# Substitutions in a nanobody against a GYD domain

The target is a protein of the GYD domain superfamily.

Target sequence: MYKNPLKIFSNIVWFVVLSKLTDEGAKTLKEKPERVKEVNKELESYGVRVVYQFVTFGEYDFVNIVEVDRPENLLRALIEINSRGSVRTTTLYAFPVDEAIKALKSQT

Starting nanobody: QLQLVESGGGLVQAGGSLRLSCTASGSILRAGWFRQGPGKEREFVAYILWQMGTTYYADSVKGRFTISRDNAKNTLYLQMNSLKSEDTAVYYCAASTVESPNKTVWGKGTRVTVSS

Modelled complex:
């Protein structure tokens, strides 16, 4: 089946996913820090691409900037990840700033 | 303003190898290689998410081509091994920036010819 490969750079929906580790998740991270890479691989299997990832100090422990072709890909991934009891996520729908500026200047 | 400059194209015998480079003048969010063969539309080859290092490949090149990047040189690479005549194309570097993540910037291309 032919698909236009340039679509890889179009029709992208962005989210910011903020994560707090549970006590269980924090212990796992200390003992097996490479688990982060395993989780990223699992997200890929749902069609969720982690574009930037940070470990943070403060209220949240991770900030993930993700992109998806369809929002339901993230829904499935987040339900699975939260159900494991290692992390709690808060998700923000995000606009790239250039797209937000363009939308605010449109008067259609 | 992101600018992309490809290099490393040339003539190579089938079964041979070639390494393409693409140097960028700005911050890269994701970058990749596309190619356009004679009489064909431009097609996806490979791309990489810059910070995470995650790679993606077209089925036709999996196992033969390797995309990579060097953060210090702000440079994207494509290692092409086991080249076939059907790999003959103009290869284009493409990228998006952190500032305009859904907008693609294209290089001018570098020609790769695979002879029998």

All structures and binding outcomes here are computed predictions, not measurements.

## The target's Phe9 helix and Tyr52 strand

In round 1, Tyr47Arg and Leu49Asn are predicted to leave the binder about as potent as the starting design, which remains the running best. Binder Tyr47 rests against target Ile8, whereas the arginine lies on Phe9 and brings its positive charge near the target's own Arg49. Binder Leu49 only grazes target Arg49, Val50, Val51 and Glu67, and the asparagine just brushes Val50, so there may be little packing to lose.

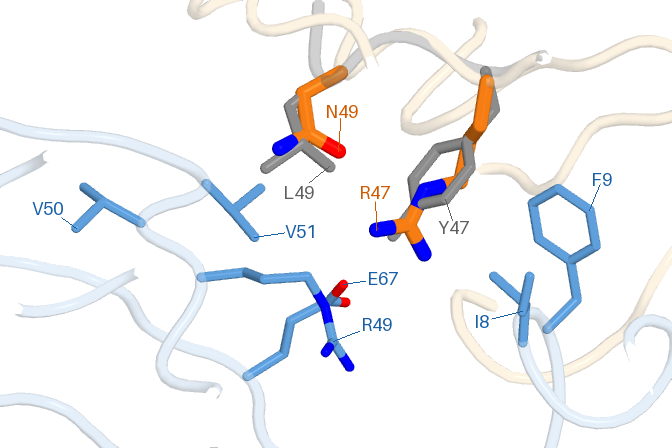
Tyr47Arg and Leu49Asn, with old side chains in gray, new ones in orange, and target Ile8, Phe9, Arg49, Val50, Val51 and Glu67 in blue. Each close-up shows one of several predicted models, with close polar atoms joined by dashes; the text follows the consensus of the predictions, so the two can differ.

Round 2 pairs Leu49Phe with Ser100Asn, and the predicted effect on binding is unfavorable. Beforehand, binder Leu49 sits lightly against the target strand and Ser100 hydrogen-bonds to target Asp98. The variant cannot be placed reliably on the target. The ring may crowd the strand, or the longer amide may miss Asp98, but the two possibilities cannot be separated.

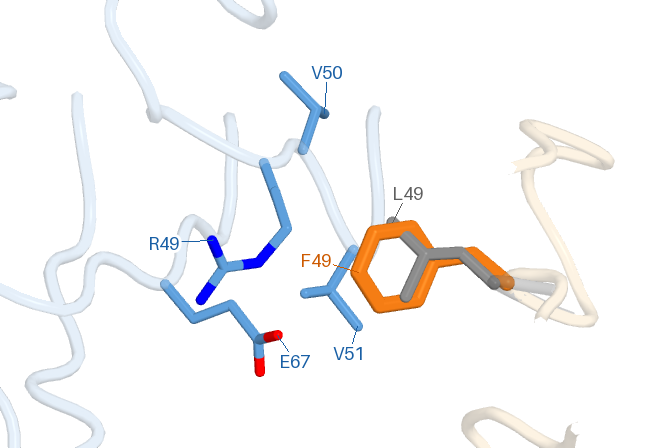
Leu49Phe beside target Arg49, Val50, Val51 and Glu67.

If Met52Val is applied, as in round 3, binding is expected to go down. The binder's methionine lies along target Val50, Val51, Tyr52 and Gln53, and with valine the model finds no convincing arrangement. A short side chain that branches next to the backbone probably cannot follow the strand as flexible methionine does.

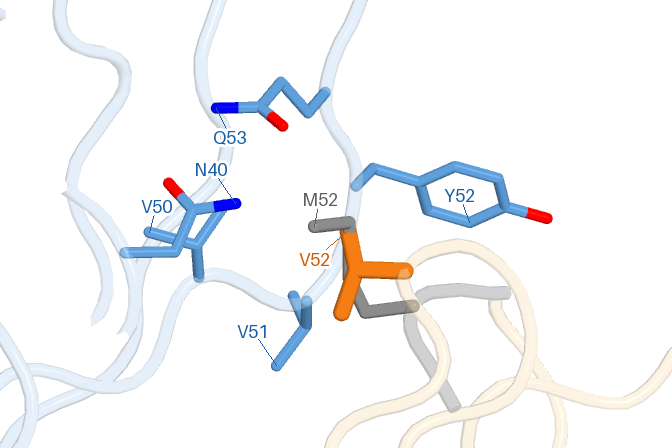
Met52Val with target Asn40 and Val50 through Gln53.

Round 4 takes Tyr47Arg alone, and the modelled complex is about as stable as before. Again the side chain trades target Ile8 for Phe9 and approaches target Arg49. Packing by the arginine's hydrocarbon stem may roughly offset the lost contact and the repulsion. The substitution is not kept.

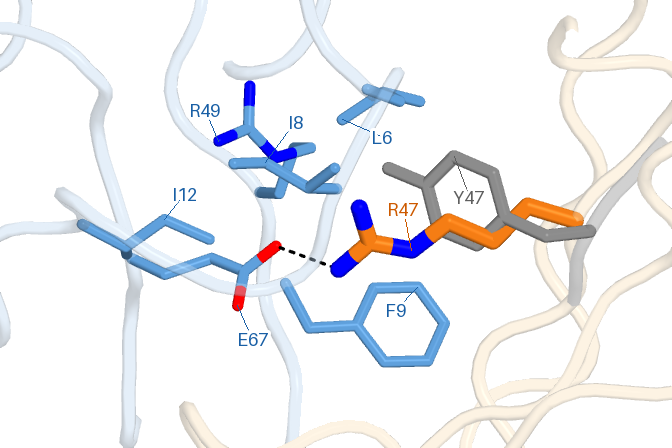
Tyr47Arg among target Leu6, Ile8, Phe9, Ile12, Arg49 and Glu67.

In round 5, Met52Gln and Val98Ile are predicted to make the binder less potent. Both original side chains touch target Tyr52, and the variant has no dependable placement. Glutamine has about the reach of methionine, but its polar tip may be costly to bury against the strand. The extra bulk at binder position 98 could also contribute.

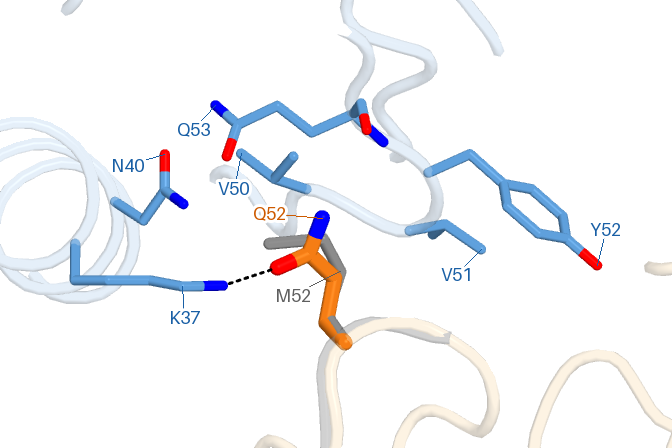
Met52Gln near target Lys37, Asn40 and Val50 through Gln53.

For Tyr47Asp with Met52Glu, in round 6, the computed effect is unfavorable. Acids replace the binder side chains that cover target Ile8 and the stretch from Val50 to Gln53, and the binding geometry becomes uncertain. Carboxylates give up their water reluctantly, so either could be a poor match for these largely nonpolar contacts.

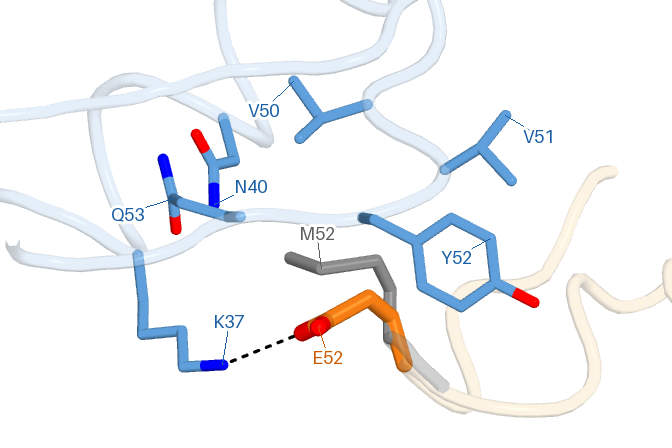
Met52Glu with target Lys37, Asn40 and Val50 through Gln53.

With Gln51Phe, in round 7, predicted binding goes up. The binder's glutamine leans on target Tyr52 and hydrogen-bonds to the backbone of Gln53. Phenylalanine gives up that bond but meets both Tyr52 and Phe54, which suggests that aromatic packing is worth more here. Elsewhere, binder Tyr47 picks up target Phe9, and binder Val98 leaves target Tyr52. This design replaces the start as the running best.

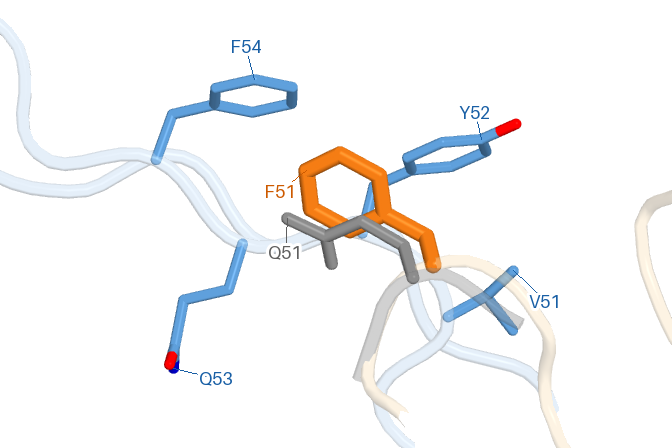
Gln51Phe against target Val51, Tyr52, Gln53 and Phe54.

## Around target Trp14 and Phe9

Round 8 combines Met52Leu and Pro101Arg, which strongly destabilize the modelled complex. In the running best, binder Met52 follows the strand and Pro101 sits against target Trp14 and Pro96. The variant gives no trustworthy structure to inspect. Branching at 52 could disturb the fit, as could a long, charged residue in place of a compact ring at 101.

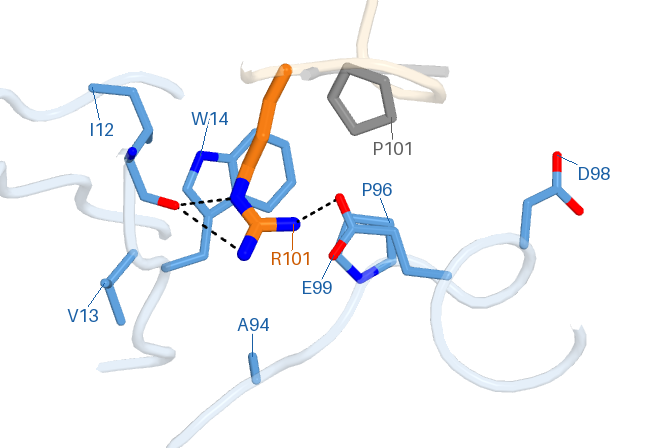
Pro101Arg near target Ile12, Trp14, Pro96, Asp98 and Glu99.

In round 9, Leu29Val and Tyr47Phe are predicted to make the binder more potent, and both are carried forward. Shortening binder residue 29 keeps target Trp14 but releases Val51 and Tyr52. At binder position 47, where tyrosine lies on target Phe9, phenylalanine reaches Tyr2 and Ile8 as well. Losing the hydroxyl may let the ring settle into this hydrophobic patch, though neither substitution is tested alone.

The binder's third loop also adjusts. Its Val98 meets target Trp14, and its Glu99 forms a backbone-to-backbone hydrogen bond with target Asp98. Binder Asn102 comes against target Ser10, losing its hydrogen bond to Trp14 and its packing against target Glu99.

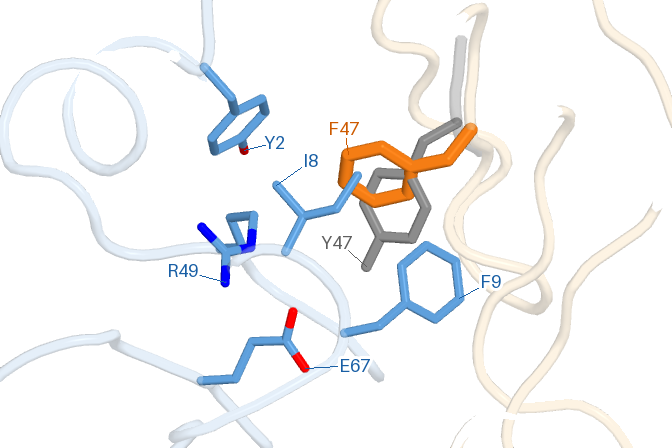
Tyr47Phe with target Tyr2, Ile8, Phe9, Arg49 and Glu67.

Round 10 brings Arg30Glu and Asn102Ser, with an unfavorable predicted effect. Binder Arg30 lies on target Phe9 and forms a salt bridge with Glu67, while the glutamate here does neither and puts like charges close together. Binder Asn102 fits against target Ser10, Asn11 and Ile12, hydrogen-bonding to the backbone of Asn11 and Ile12 and to target Glu99. Serine keeps only the bond to Glu99.

Binder Val29, Phe34 and Phe44 also lose their respective contacts with target Trp14, Phe9 and Ile8. The whole interface seems to loosen, and either substitution could be responsible.

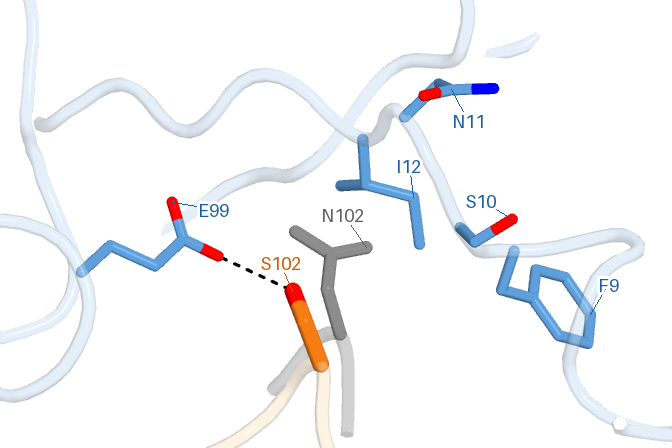
Asn102Ser beside target Phe9, Ser10, Asn11, Ile12 and Glu99.

## The target strand from Val50 to Gln53

If Met52Leu is applied alone, as in round 11, binding is expected to fall. Leucine still touches target Val50 and Gln53, but misses Val51 and Tyr52 between them. Since leucine is also hydrophobic and of similar size, the loss points to shape: the unbranched methionine seems better able to lie along the strand.

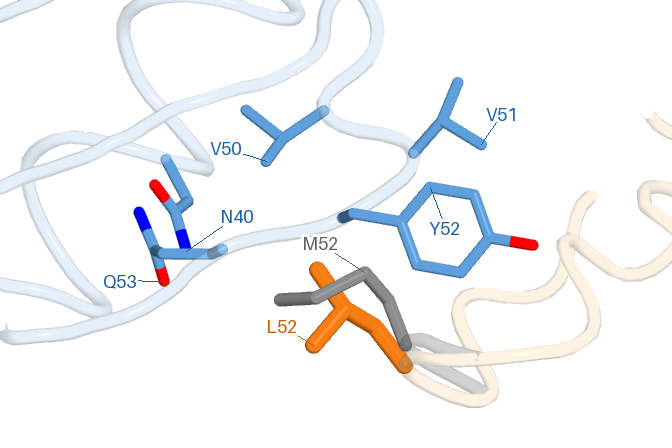
Met52Leu alongside target Asn40 and Val50 through Gln53.

Round 12 isolates Met52Gln, which greatly destabilizes the predicted complex. Where methionine covers target Val50 through Gln53, glutamine leaves the model unsure how the binder sits. An unbranched chain of similar length is apparently insufficient when it ends in a polar amide.

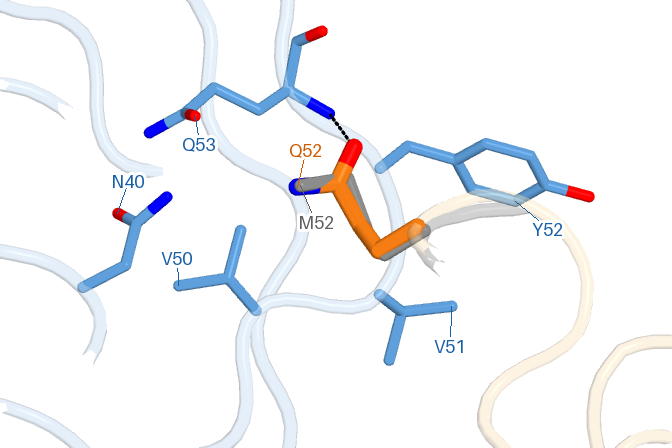
Met52Gln with target Asn40 and Val50 through Gln53.

In round 13, Met52Phe and Asn102Lys are predicted to make the binder far less potent. No reliable complex emerges, so only the old contacts offer clues. A rigid ring may not follow the strand as methionine does, and lysine lacks the amide with which binder Asn102 can both donate and accept hydrogen bonds near target Asn11 and Ile12.

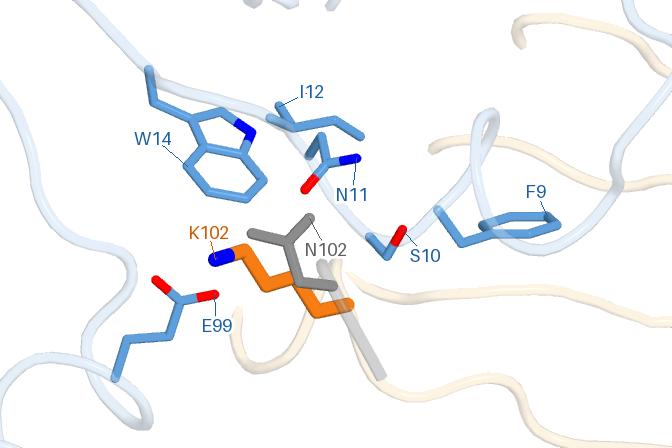
Asn102Lys among target Phe9 through Ile12, Trp14 and Glu99.

The computed effect of Met52Thr, in round 14, is strongly unfavorable. The methionine's packing along the target strand gives way to a poorly defined complex. Threonine is short and branched like valine and also carries a hydroxyl, so it probably offers too little reach and too much polarity.

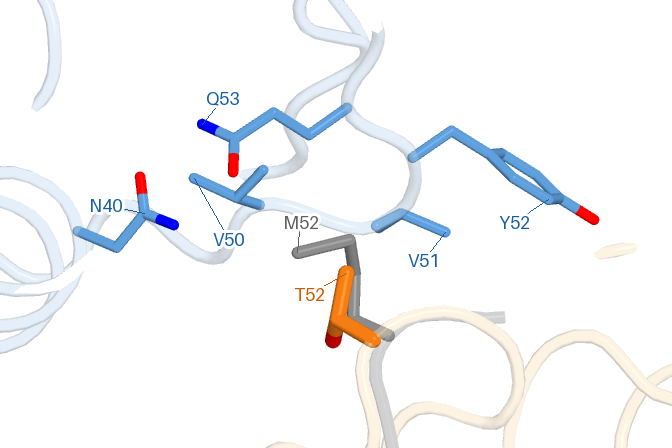
Met52Thr near target Asn40 and Val50 through Gln53.

With Met52Trp and Lys103Leu, in round 15, predicted binding drops sharply, and the binder has no credible position on the target. Binder Lys103 only skims target Phe9, whereas Met52 is closely engaged with the strand. The bulky indole is the likelier cause given the other results at 52, although a cost from Lys103Leu cannot be excluded.

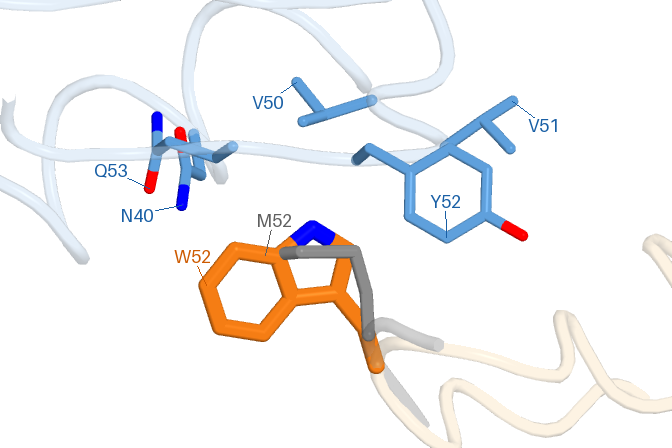
Met52Trp beside target Asn40 and Val50 through Gln53.

## Around target Glu44, Pro96 and Phe54

Round 16 introduces Tyr56Leu, which destabilizes the modelled complex relative to the running best, still the round 9 design. Binder Tyr56 lies against target Tyr2, Glu44 and Arg49 and hydrogen-bonds to Glu44. Leucine retains only Tyr2, which suggests that this polar patch suits the tyrosine's reach and hydroxyl. New packing of binder Val29 on target Tyr52 and binder Arg30 on target Glu67 does not make up the difference.

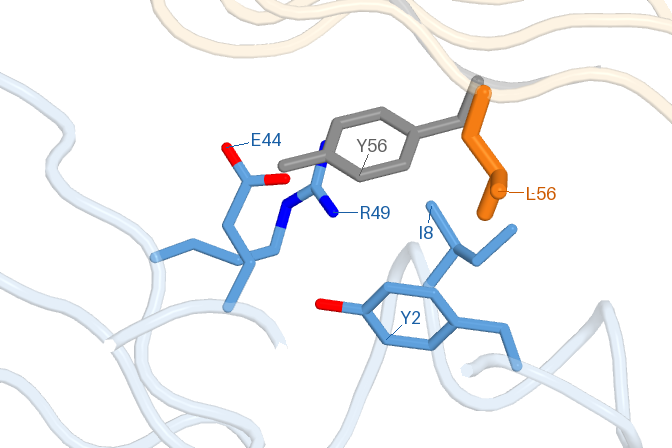
Tyr56Leu with target Tyr2, Ile8, Glu44 and Arg49.

In round 17, Arg30Glu and Pro101Leu are predicted to make the binder more potent, and both enter the running best. Binder Glu30 keeps the contact with target Phe9 this time, but replaces the salt bridge to Glu67 with a like-charge pairing. Binder Leu101 touches target Trp14 and Pro96, just as proline does. Binder Asn102 regains its hydrogen bond to Trp14, while binder Val29 and Val98 leave that ring and the backbone bond between binder Glu99 and target Asp98 disappears.

These contacts do not readily explain the gain. Leucine may fill the site better or free the loop from proline's constraint, but neither substitution is isolated. The salt bridge, at least, is dispensable in this setting.

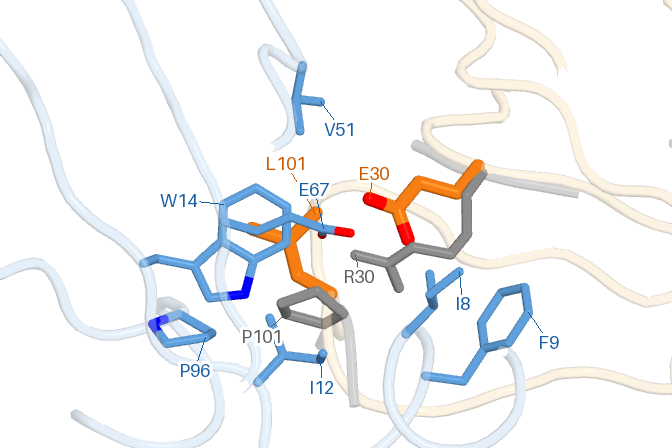
Arg30Glu and Pro101Leu with target residues including Phe9, Trp14, Glu67 and Pro96.

For Tyr56Asp with Leu101Trp, in round 18, the predicted effect is strongly unfavorable. The aspartate loses the tyrosine's hold on target Glu44 and Arg49 and scarcely reaches Met1 and Tyr2. The tryptophan keeps target Trp14 and Pro96, adds packing with Ile12 and Glu99, and forms a hydrogen bond to Glu99 and a backbone hydrogen bond with Lys7.

The binder also shifts on the target. Its Glu30 forms a salt bridge with target Arg49, and its Phe47 moves onto target Leu6 and Arg49. Binder Phe34 and Phe47 both leave target Phe9, and binder Ser100 loses its bond to target Asp98. The new contacts seem a poor exchange for the old ones, and the pair is dropped.

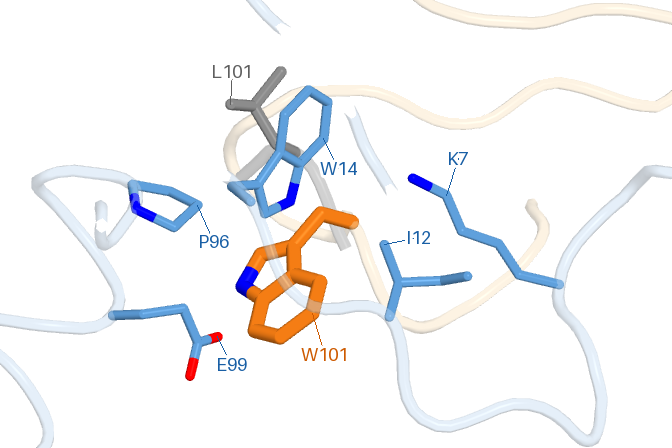
Leu101Trp among target Lys7, Ile12, Trp14, Pro96 and Glu99.

If Phe51Leu is applied, as in round 19, binding is expected to fall steeply. Leucine keeps target Tyr52 but no longer reaches Phe54. Binder Val29 and Leu49 gain target Tyr52 and Val51 respectively, while binder Phe47 leaves target Phe9 and binder Asn102 loses its bond to the target backbone at Ile12. Both glutamine and leucine miss Phe54, which supports the idea that the ring helps by spanning the two target aromatics.

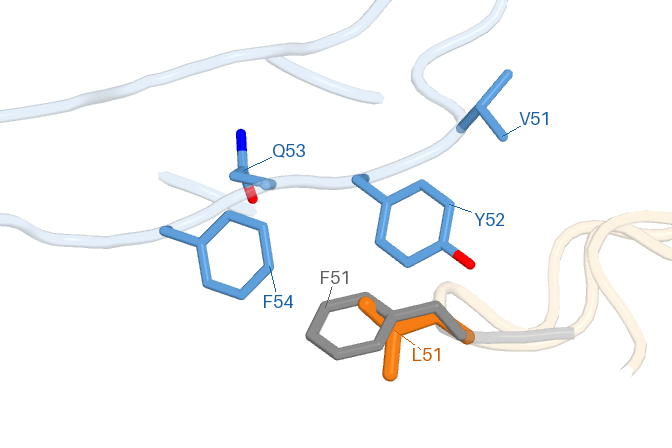
Phe51Leu against target Val51, Tyr52, Gln53 and Phe54.

## The whole interface

The best design overall comes from round 17 and carries Leu29Val, Arg30Glu, Tyr47Phe, Gln51Phe and Pro101Leu. It is predicted to bind far better than the start, with moderate confidence in the modelled interface.

Final nanobody: QLQLVESGGGLVQAGGSLRLSCTASGSIVEAGWFRQGPGKEREFVAFILWFMGTTYYADSVKGRFTISRDNAKNTLYLQMNSLKSEDTAVYYCAASTVESLNKTVWGKGTRVTVSS

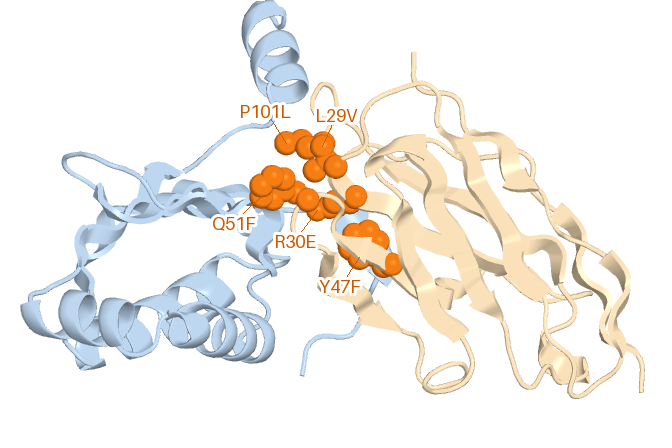
The final complex, with the target in pale blue, the binder in pale orange and the side chains that differ from the start as orange spheres.

Along the target strand, the predictions favor phenylalanine at binder position 51, spanning target Tyr52 and Phe54, and methionine at binder position 52. Valine, leucine, glutamine and threonine each do worse at 52 on their own, and glutamate, phenylalanine and tryptophan do worse in paired substitutions. On the target helix from Pro5 to Phe9, the favored design presents hydrophobic rings through binder Phe34, Phe44 and Phe47, although only position 47 is varied.

The favored polar contacts run from binder Tyr56 to target Glu44, from binder Ser100 to target Asp98, and from binder Asn102 to target Trp14, Glu99 and the Ile12 backbone. Against target Trp14 and Pro96, a medium-sized hydrophobic residue at binder position 101 appears to fit best. The evidence at 100, 101 and 102 comes only from pairs, as does that for binder Val29 and Glu30, and charge matching alone is a poor guide at 30. Above all, the predictions argue against replacing the binder's Met52, removing its ring at 51, or giving up its tyrosine at 56.